# Side-chain changes in a minibinder against TsaE

The target was the tRNA threonylcarbamoyladenosine biosynthesis protein TsaE from a Chloroflexota bacterium.

Target sequence: MERRSFVTTSPSATEALARRMGERLMPGTVVALVGELGSGKTCFTRGLCAGIGVSRQQVRSPSFAFVNEYVGKLVVVHIDLYRIEGVEPALELGVLDYLERASAGVAIIEWADRIAPLASDAWLTVSFSVLASRKREIALSSSAERLRKVICELEP

Starting binder sequence: RLRVRVPPQPGSYNLILIRKDKSKPPLIFKFRAADFPPDPDGTVLVEVPDVDDPDDYRARLIPPTGIGLPVKLID

A model of the two together, with the target as the first chain:
């Protein structure tokens, strides 16, 4: 299991960290974002998408539908489980089918703890803690060997 | 006695059994291929506990690589 933590002191620093990660993501990667409301998940998603070449303006929370798809140098399947209360409703809405579509691209799951029983330790888990008004701790972890280099070499 | 055939990858699999009877919750079976003896063709046949009829379920497998696929249950 590879693990690293970062501290960011602004939303733009969170986005910049995520952009550097996004530039290194490979097809078939699932990024699982976990944290309380307002902790930086959507900001991080925008950064990841920017690193993949998806314009910041295209990236929105899929509040009406739980999934958006974007196209950069990789296809991005952006899943937001905020309104989905557990595994059974997520399965009924086809969450596994959307993840399968990400096999040639990247899946980004906000509120991934809503489907924790489905989670793989090979996913790239990004955990957010609010330390102060503009200060976040961002913890990355994965057991996937192919993600070890992405995590270990990411610049602060 | 139901089974699923998987390649011998290191790490954990999630087998998700979605019941066709929507009144019953899904079953989630986590396992490692390394915990079972391989067959001569190199694949691993994993016994699925507590499942009596494959026709009651739709099965999905999340391999250690993290992207899920449909899978067939084997009698």

All structures and binding effects described here were computed, and it would take experiments to confirm them.

## Arginine 60 to phenylalanine

Changing the binder's arginine 60, in strand 5, to phenylalanine weakened the modelled interaction relative to the starting design, which remained the reference. Arg60 had formed salt bridges with the target's Asp97 and Glu100, and lay against Leu96 while hydrogen-bonding to its backbone. A phenyl ring cannot supply those polar contacts, which may explain the loss, although the candidate had no reliable placement on the target to inspect.

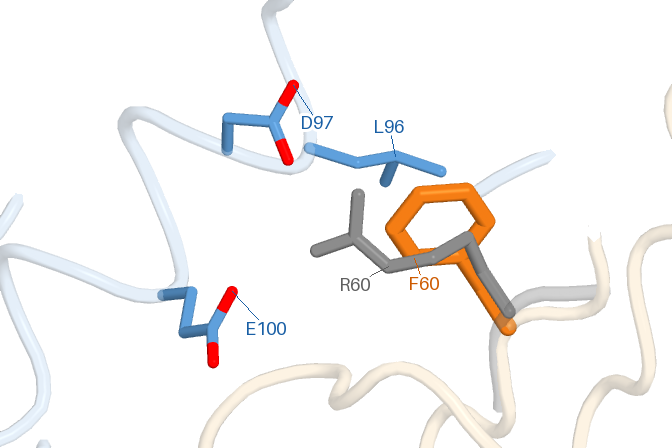
Arginine 60 to phenylalanine, with the old side chain in gray, the new one in orange and the target's Leu96, Asp97 and Glu100 in blue. The close-ups each come from a single predicted structure, whose polar contacts are dashed; a bond that most other predictions lack is treated as absent in the text.

## Asparagine 14 to serine, isoleucine 18 to lysine, proline 70 to glutamate

A candidate combining asparagine 14 to serine, isoleucine 18 to lysine and proline 70 to glutamate ranked worse and was dropped. In strand 2, Asn14 had hydrogen-bonded to the target backbone at Leu118 and Ala119, and Ile18 had rested on Leu91. Pro70, in strand 6, had met the target's Glu100. The new contacts were uncertain, but a charge beside leucine, or one acid facing another, could have been costly.

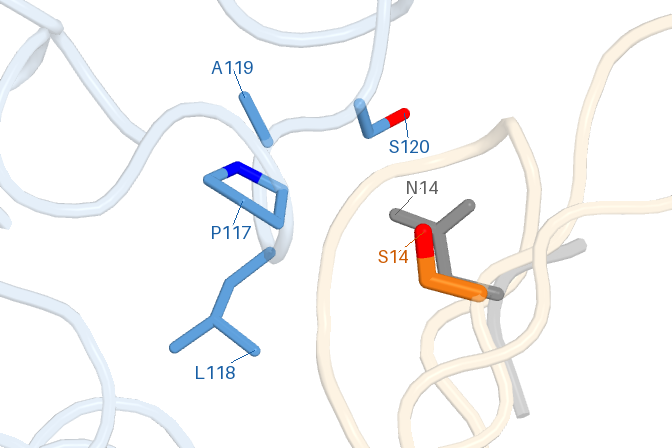
Asparagine 14 to serine, with target residues Pro117, Leu118, Ala119 and Ser120.

## Proline 25 to aspartate

With proline 25 changed to aspartate, the binder was less likely to bind, by the model, and the reference stood. This loop proline had only grazed the target's Glu88. No dependable complex emerged for the candidate, so repulsion between the aspartate and Glu88 was only a plausible reading.

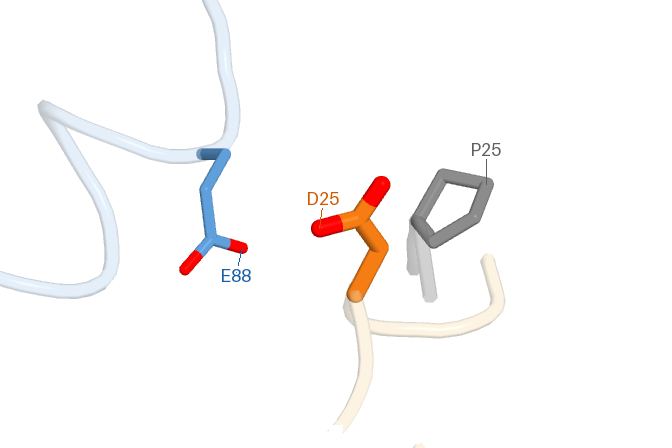
Proline 25 to aspartate, with the target's Glu88.

## Isoleucine 28 to valine, glycine 66 to serine, isoleucine 67 to serine

Isoleucine 28 to valine, glycine 66 to serine and isoleucine 67 to serine were together expected to give a weaker binder, and were not kept. Ile28, in strand 3, had contacted the target's Pro117. In strand 6, the Gly66 backbone had hydrogen-bonded to the target's Trp123, while Ile67 sat against Gly28 and Ser103. Shortening both isoleucines may have cost nonpolar packing, though the candidate's position was unresolved.

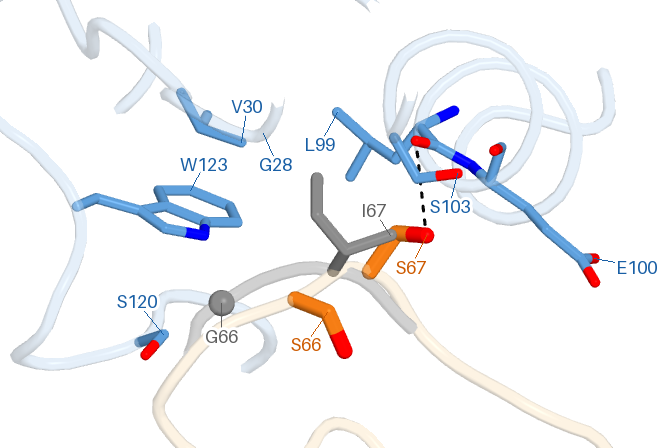
Isoleucine 67 to serine and glycine 66 to serine, with target residues including Gly28, Ser103 and Trp123.

## Isoleucine 28 to leucine, arginine 60 to glycine, proline 64 to glycine

The candidate with isoleucine 28 to leucine, arginine 60 to glycine and proline 64 to glycine ranked worse, leaving the reference in place. Its contacts could not be assigned. Glycine had no side chain to replace Arg60's salt bridges, and it may have loosened the loop where Pro64 had brushed the target's Ser120 and Ala122. Leucine's effect near the target's Pro117 could not be separated out.

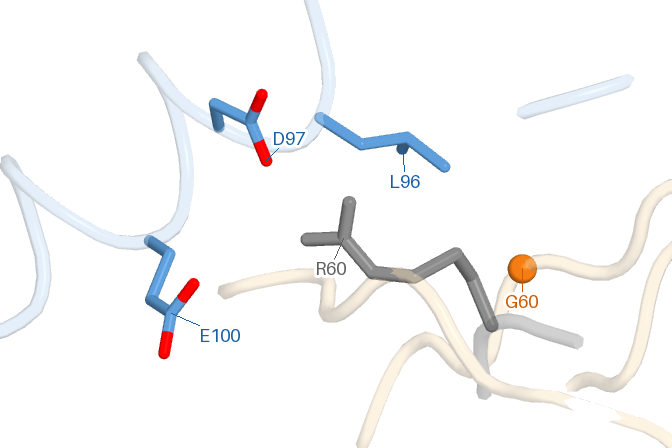
Arginine 60 to glycine, with the target's Leu96, Asp97 and Glu100.

## Isoleucine 62 to glutamate

Changing isoleucine 62 to glutamate in strand 5 made the modelled interaction weaker, so isoleucine stayed. It had been in light contact with the target's Leu96, Leu118 and Ser120. The candidate could not be placed with confidence, but a carboxylate between those leucines would probably have given up water with little in return.

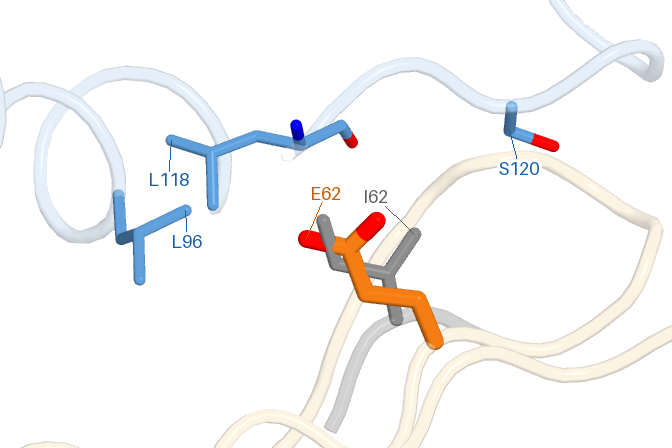
Isoleucine 62 to glutamate, with the target's Leu96, Leu118 and Ser120.

## Isoleucine 18 to tyrosine, threonine 65 to glutamate, leucine 69 to tyrosine

Taken together, isoleucine 18 to tyrosine, threonine 65 to glutamate and leucine 69 to tyrosine ranked worse and were discarded. Ile18 had leaned on the target's Leu91, whereas Thr65 only skimmed Gly28, Ala122 and Arg146, and Leu69 just reached Glu100. The rings may have been too bulky, but without a trustworthy complex no single change could be blamed.

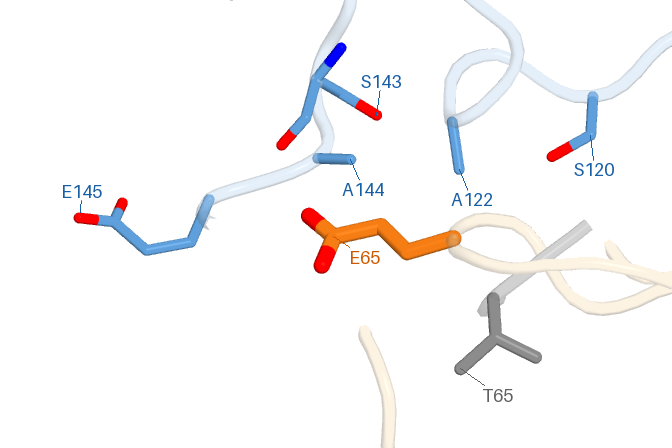
Threonine 65 to glutamate, with target residues including Ser120, Ala122 and Glu145.

## Asparagine 14 to isoleucine, isoleucine 16 to methionine, proline 26 to threonine

Asparagine 14 to isoleucine, isoleucine 16 to methionine and proline 26 to threonine made binding less likely, by the model, and the reference held. Ile16 had lain against the target's Leu96 and Leu118, and the loop residue Pro26 against Glu88 and Leu91. The new arrangement was uncertain. Losing Asn14's polar side chain may have mattered, as may the greater flexibility at the other positions.

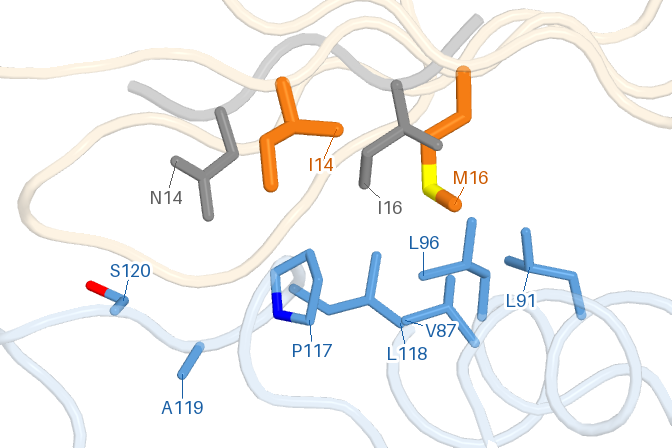
Isoleucine 16 to methionine and asparagine 14 to isoleucine, with target residues including Leu96, Leu118 and Ala119.

## Proline 26 to arginine, isoleucine 28 to leucine, lysine 30 to leucine

A candidate carrying proline 26 to arginine, isoleucine 28 to leucine and lysine 30 to leucine was expected to be a weaker binder and was set aside. It had no well-defined position on the target. Lys30, in strand 3, had hydrogen-bonded to the backbone of the target's Ala119, which a leucine side chain cannot do. Arginine may also have fitted less neatly than proline against the target's Leu91.

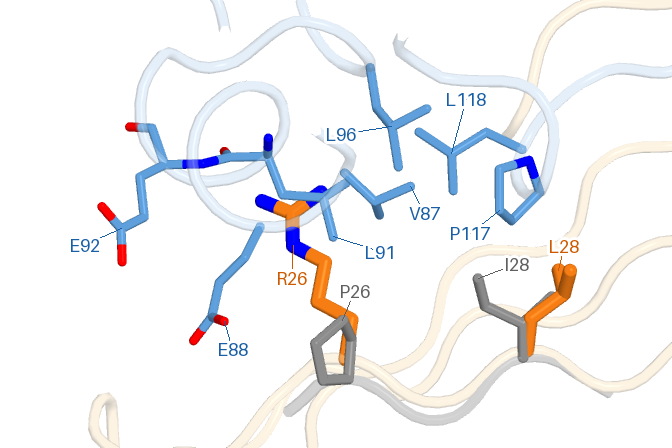
Proline 26 to arginine and isoleucine 28 to leucine, laid onto the reference's pose, with target residues including Glu88, Leu91 and Pro117.

## Proline 25 to leucine, threonine 65 to aspartate, glycine 68 to threonine

With proline 25 to leucine, threonine 65 to aspartate and glycine 68 to threonine, the modelled interaction got stronger, and this candidate became the reference. Gly68, in strand 6, had hardly reached the target's Glu100, but Thr68 settled against both Leu99 and Glu100. Asp65 replaced a glancing contact with a hydrogen bond from its own backbone to the target's Arg146, while Leu25, like the proline, only grazed Glu88.

Elsewhere, the binder's Arg58 gained a salt bridge with the target's Asp97. The added packing and polar contacts probably helped, though the credit could not be divided among the changes.

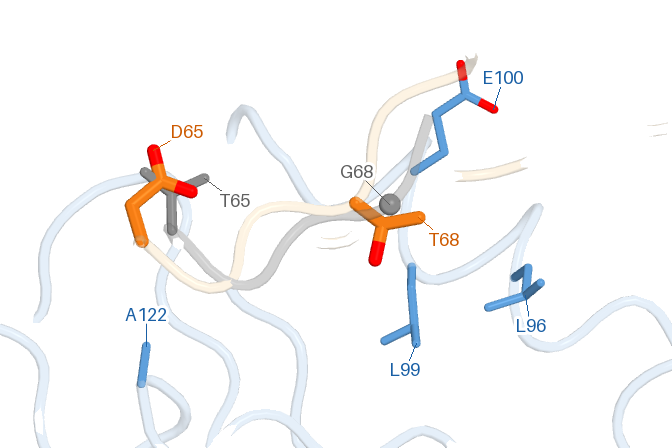
Glycine 68 to threonine and threonine 65 to aspartate, with the target's Leu96, Leu99, Glu100 and Ala122.

## Arginine 60 to phenylalanine, alongside Leu25, Asp65 and Thr68

Arginine 60 to phenylalanine, made in this reference, ranked better and was carried forward. Here Arg60 had lain against the target's Leu96 and Glu100 and formed salt bridges with Asp97 and Glu100, without its original hydrogen bond to Leu96. Phe60 gave up the salt bridges and set its ring against Leu96 and Asp97.

The same change had ranked worse in the starting design. One possibility was that, with the binder's Arg58 now pairing with Asp97 and Thr68 covering Glu100, position 60 could afford to trade charge for hydrophobic packing.

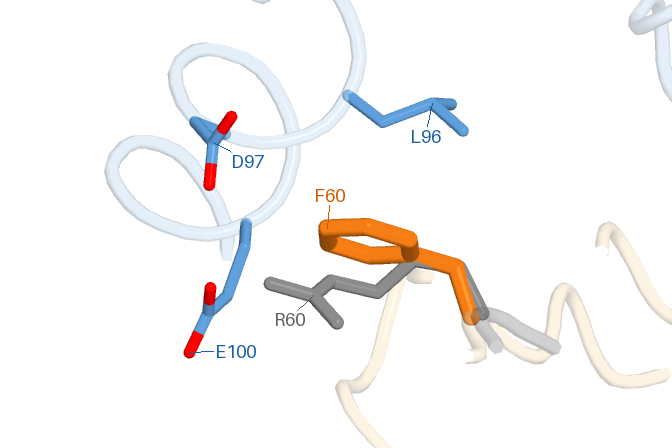
Arginine 60 to phenylalanine, with the target's Leu96, Asp97 and Glu100.

## Proline 63 to threonine

Changing proline 63 to threonine in strand 5 gave a candidate that was expected to be a stronger binder, and it became the reference. Both residues only brushed the target's Ser120. Farther away, the binder's Lys22 came against the target's Glu92, and Ile67 lost its contact with Ser103. These contacts did not clearly explain the gain, although threonine generally suits a strand better than proline does.

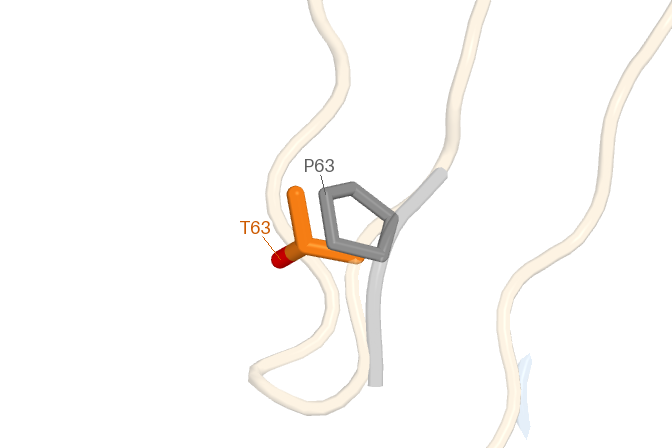
Proline 63 to threonine, with no target residue near enough to draw.

## Arginine 58 to histidine

The change of arginine 58 to histidine, also in strand 5, left the binder less likely to bind, by the model. The salt bridge with the target's Asp97 disappeared, and His58 made no lasting contact. Histidine, shorter and mostly uncharged, presumably could not engage that acid. Arginine was retained.

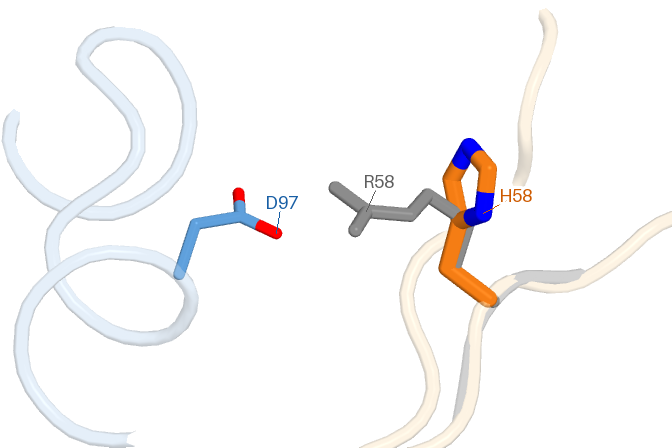
Arginine 58 to histidine, with the target's Asp97.

## Isoleucine 16 to valine, isoleucine 18 to tryptophan, glycine 66 to tyrosine

The combination of isoleucine 16 to valine, isoleucine 18 to tryptophan and glycine 66 to tyrosine ranked far worse and was dropped. The isoleucines had covered the target's Leu91, Leu96 and Leu118, and Gly66 had brought its backbone close enough to hydrogen-bond to Trp123. Large rings could have crowded these sites, but no reliable complex was available to check this.

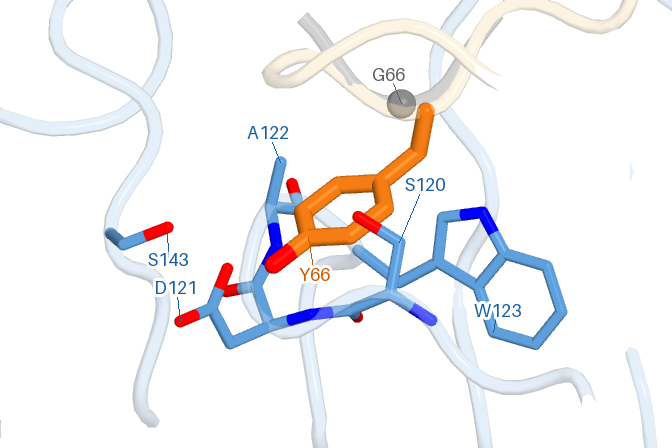
Glycine 66 to tyrosine, laid onto the reference's pose, with target residues including Ser120, Ala122 and Trp123.

## Asparagine 14 to threonine, isoleucine 16 to valine, leucine 69 to arginine

Asparagine 14 to threonine, isoleucine 16 to valine and leucine 69 to arginine together strengthened the modelled interaction, giving a new reference. Thr14 lost asparagine's hydrogen bonds to the target backbone and merely skimmed Pro117. Val16 kept contact with the target's Leu96 but exchanged Leu118 for Leu91, and Arg69, like leucine, scarcely reached Glu100.

In strand 3, Ile28 shifted from the target's Pro117 to Val87, and Lys30 gained a hydrogen bond to the Pro117 backbone and recovered the one to Ala119. Smaller side chains on strand 2 may have let the sheet settle differently. Since Val16 was tolerated here, the aromatic changes looked the likelier cause of the preceding candidate's fall.

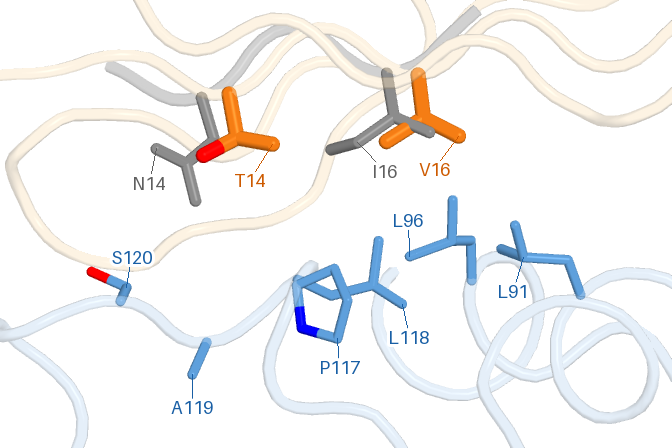
Isoleucine 16 to valine and asparagine 14 to threonine, with target residues including Leu91, Leu96, Pro117 and Leu118.

## Arginine 69 to glutamate

Changing arginine 69 to glutamate in strand 6 left the modelled interaction about the same, and the reference kept arginine. Either side chain made only marginal contact with the target's Glu100, which probably explained why reversing the charge mattered so little.

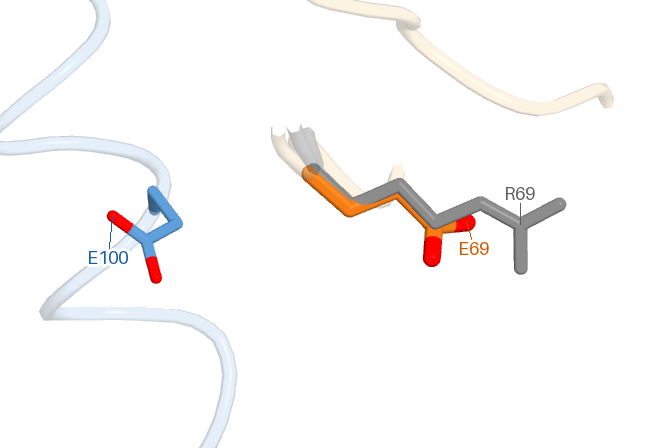
Arginine 69 to glutamate, with the target's Glu100.

## Phenylalanine 29 to lysine

The candidate with phenylalanine 29 changed to lysine ranked roughly level with the reference and was not adopted. Neither residue made steady contact with the target, suggesting that this strand 3 position faced away. The neighbouring Ile28 regained contact with the target's Pro117, without evident benefit.

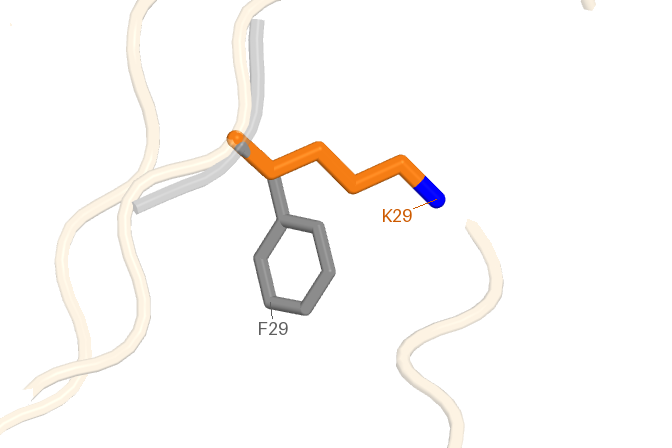
Phenylalanine 29 to lysine, with no target residue near enough to draw.

## The resulting design

The best design was the reference established by the changes at positions 14, 16 and 69. It differed from the start in carrying Thr14, Val16, Leu25, Phe60, Thr63, Asp65, Thr68 and Arg69. It ranked far better than the starting design, and its interface was predicted with confidence.

Final binder sequence: RLRVRVPPQPGSYTLVLIRKDKSKLPLIFKFRAADFPPDPDGTVLVEVPDVDDPDDYRAFLITPDGITRPVKLID

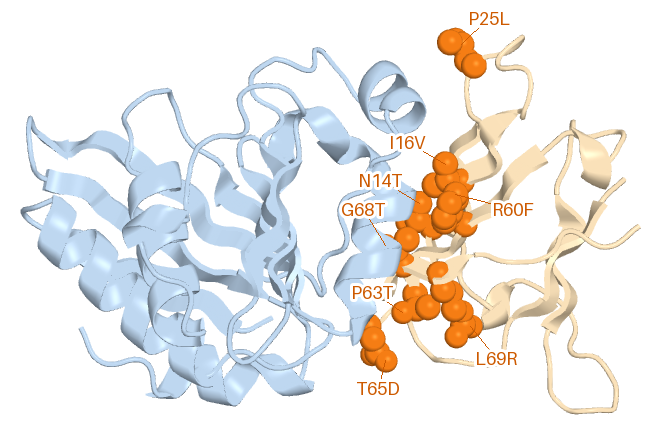
The whole final complex, with the target in pale blue, the binder in pale orange and the side chains that differ from the start as orange spheres.

## What the predictions favored against TsaE

The predictions favored modestly sized nonpolar side chains over the target's Val87, Leu91, Leu96 and Leu118, supplied by the binder's Val16, Ile18, Pro26, Ile28 and Ile62, with Leu25 alongside on the target's Glu88. Along the target's helical stretch from Leu96 to Glu100, they favored a long positive side chain, Arg58, paired with Asp97, and packing from Phe60, Thr68 and Pro70. Phenylalanine at 60 helped only in the design where Arg58 and Thr68 were already engaged.

Hydrogen bonds completed the modelled interface. The binder's Lys30 reached the target backbone at Pro117 and Ala119, while the backbones of Asp65 and Gly66 met the target's Arg146 and Trp123, respectively, next to where Ile67 rested on the target's Gly28. Binder positions 29 and 69 tolerated changes of charge.

The clearest changes to avoid were an acid at binder position 25 or 62 and histidine in place of Arg58. Large aromatics at 18 and 66, lysine at 18, serines at 66 and 67, and replacement of Pro26 or Lys30 were also disfavored by the predictions, though only as parts of combined changes.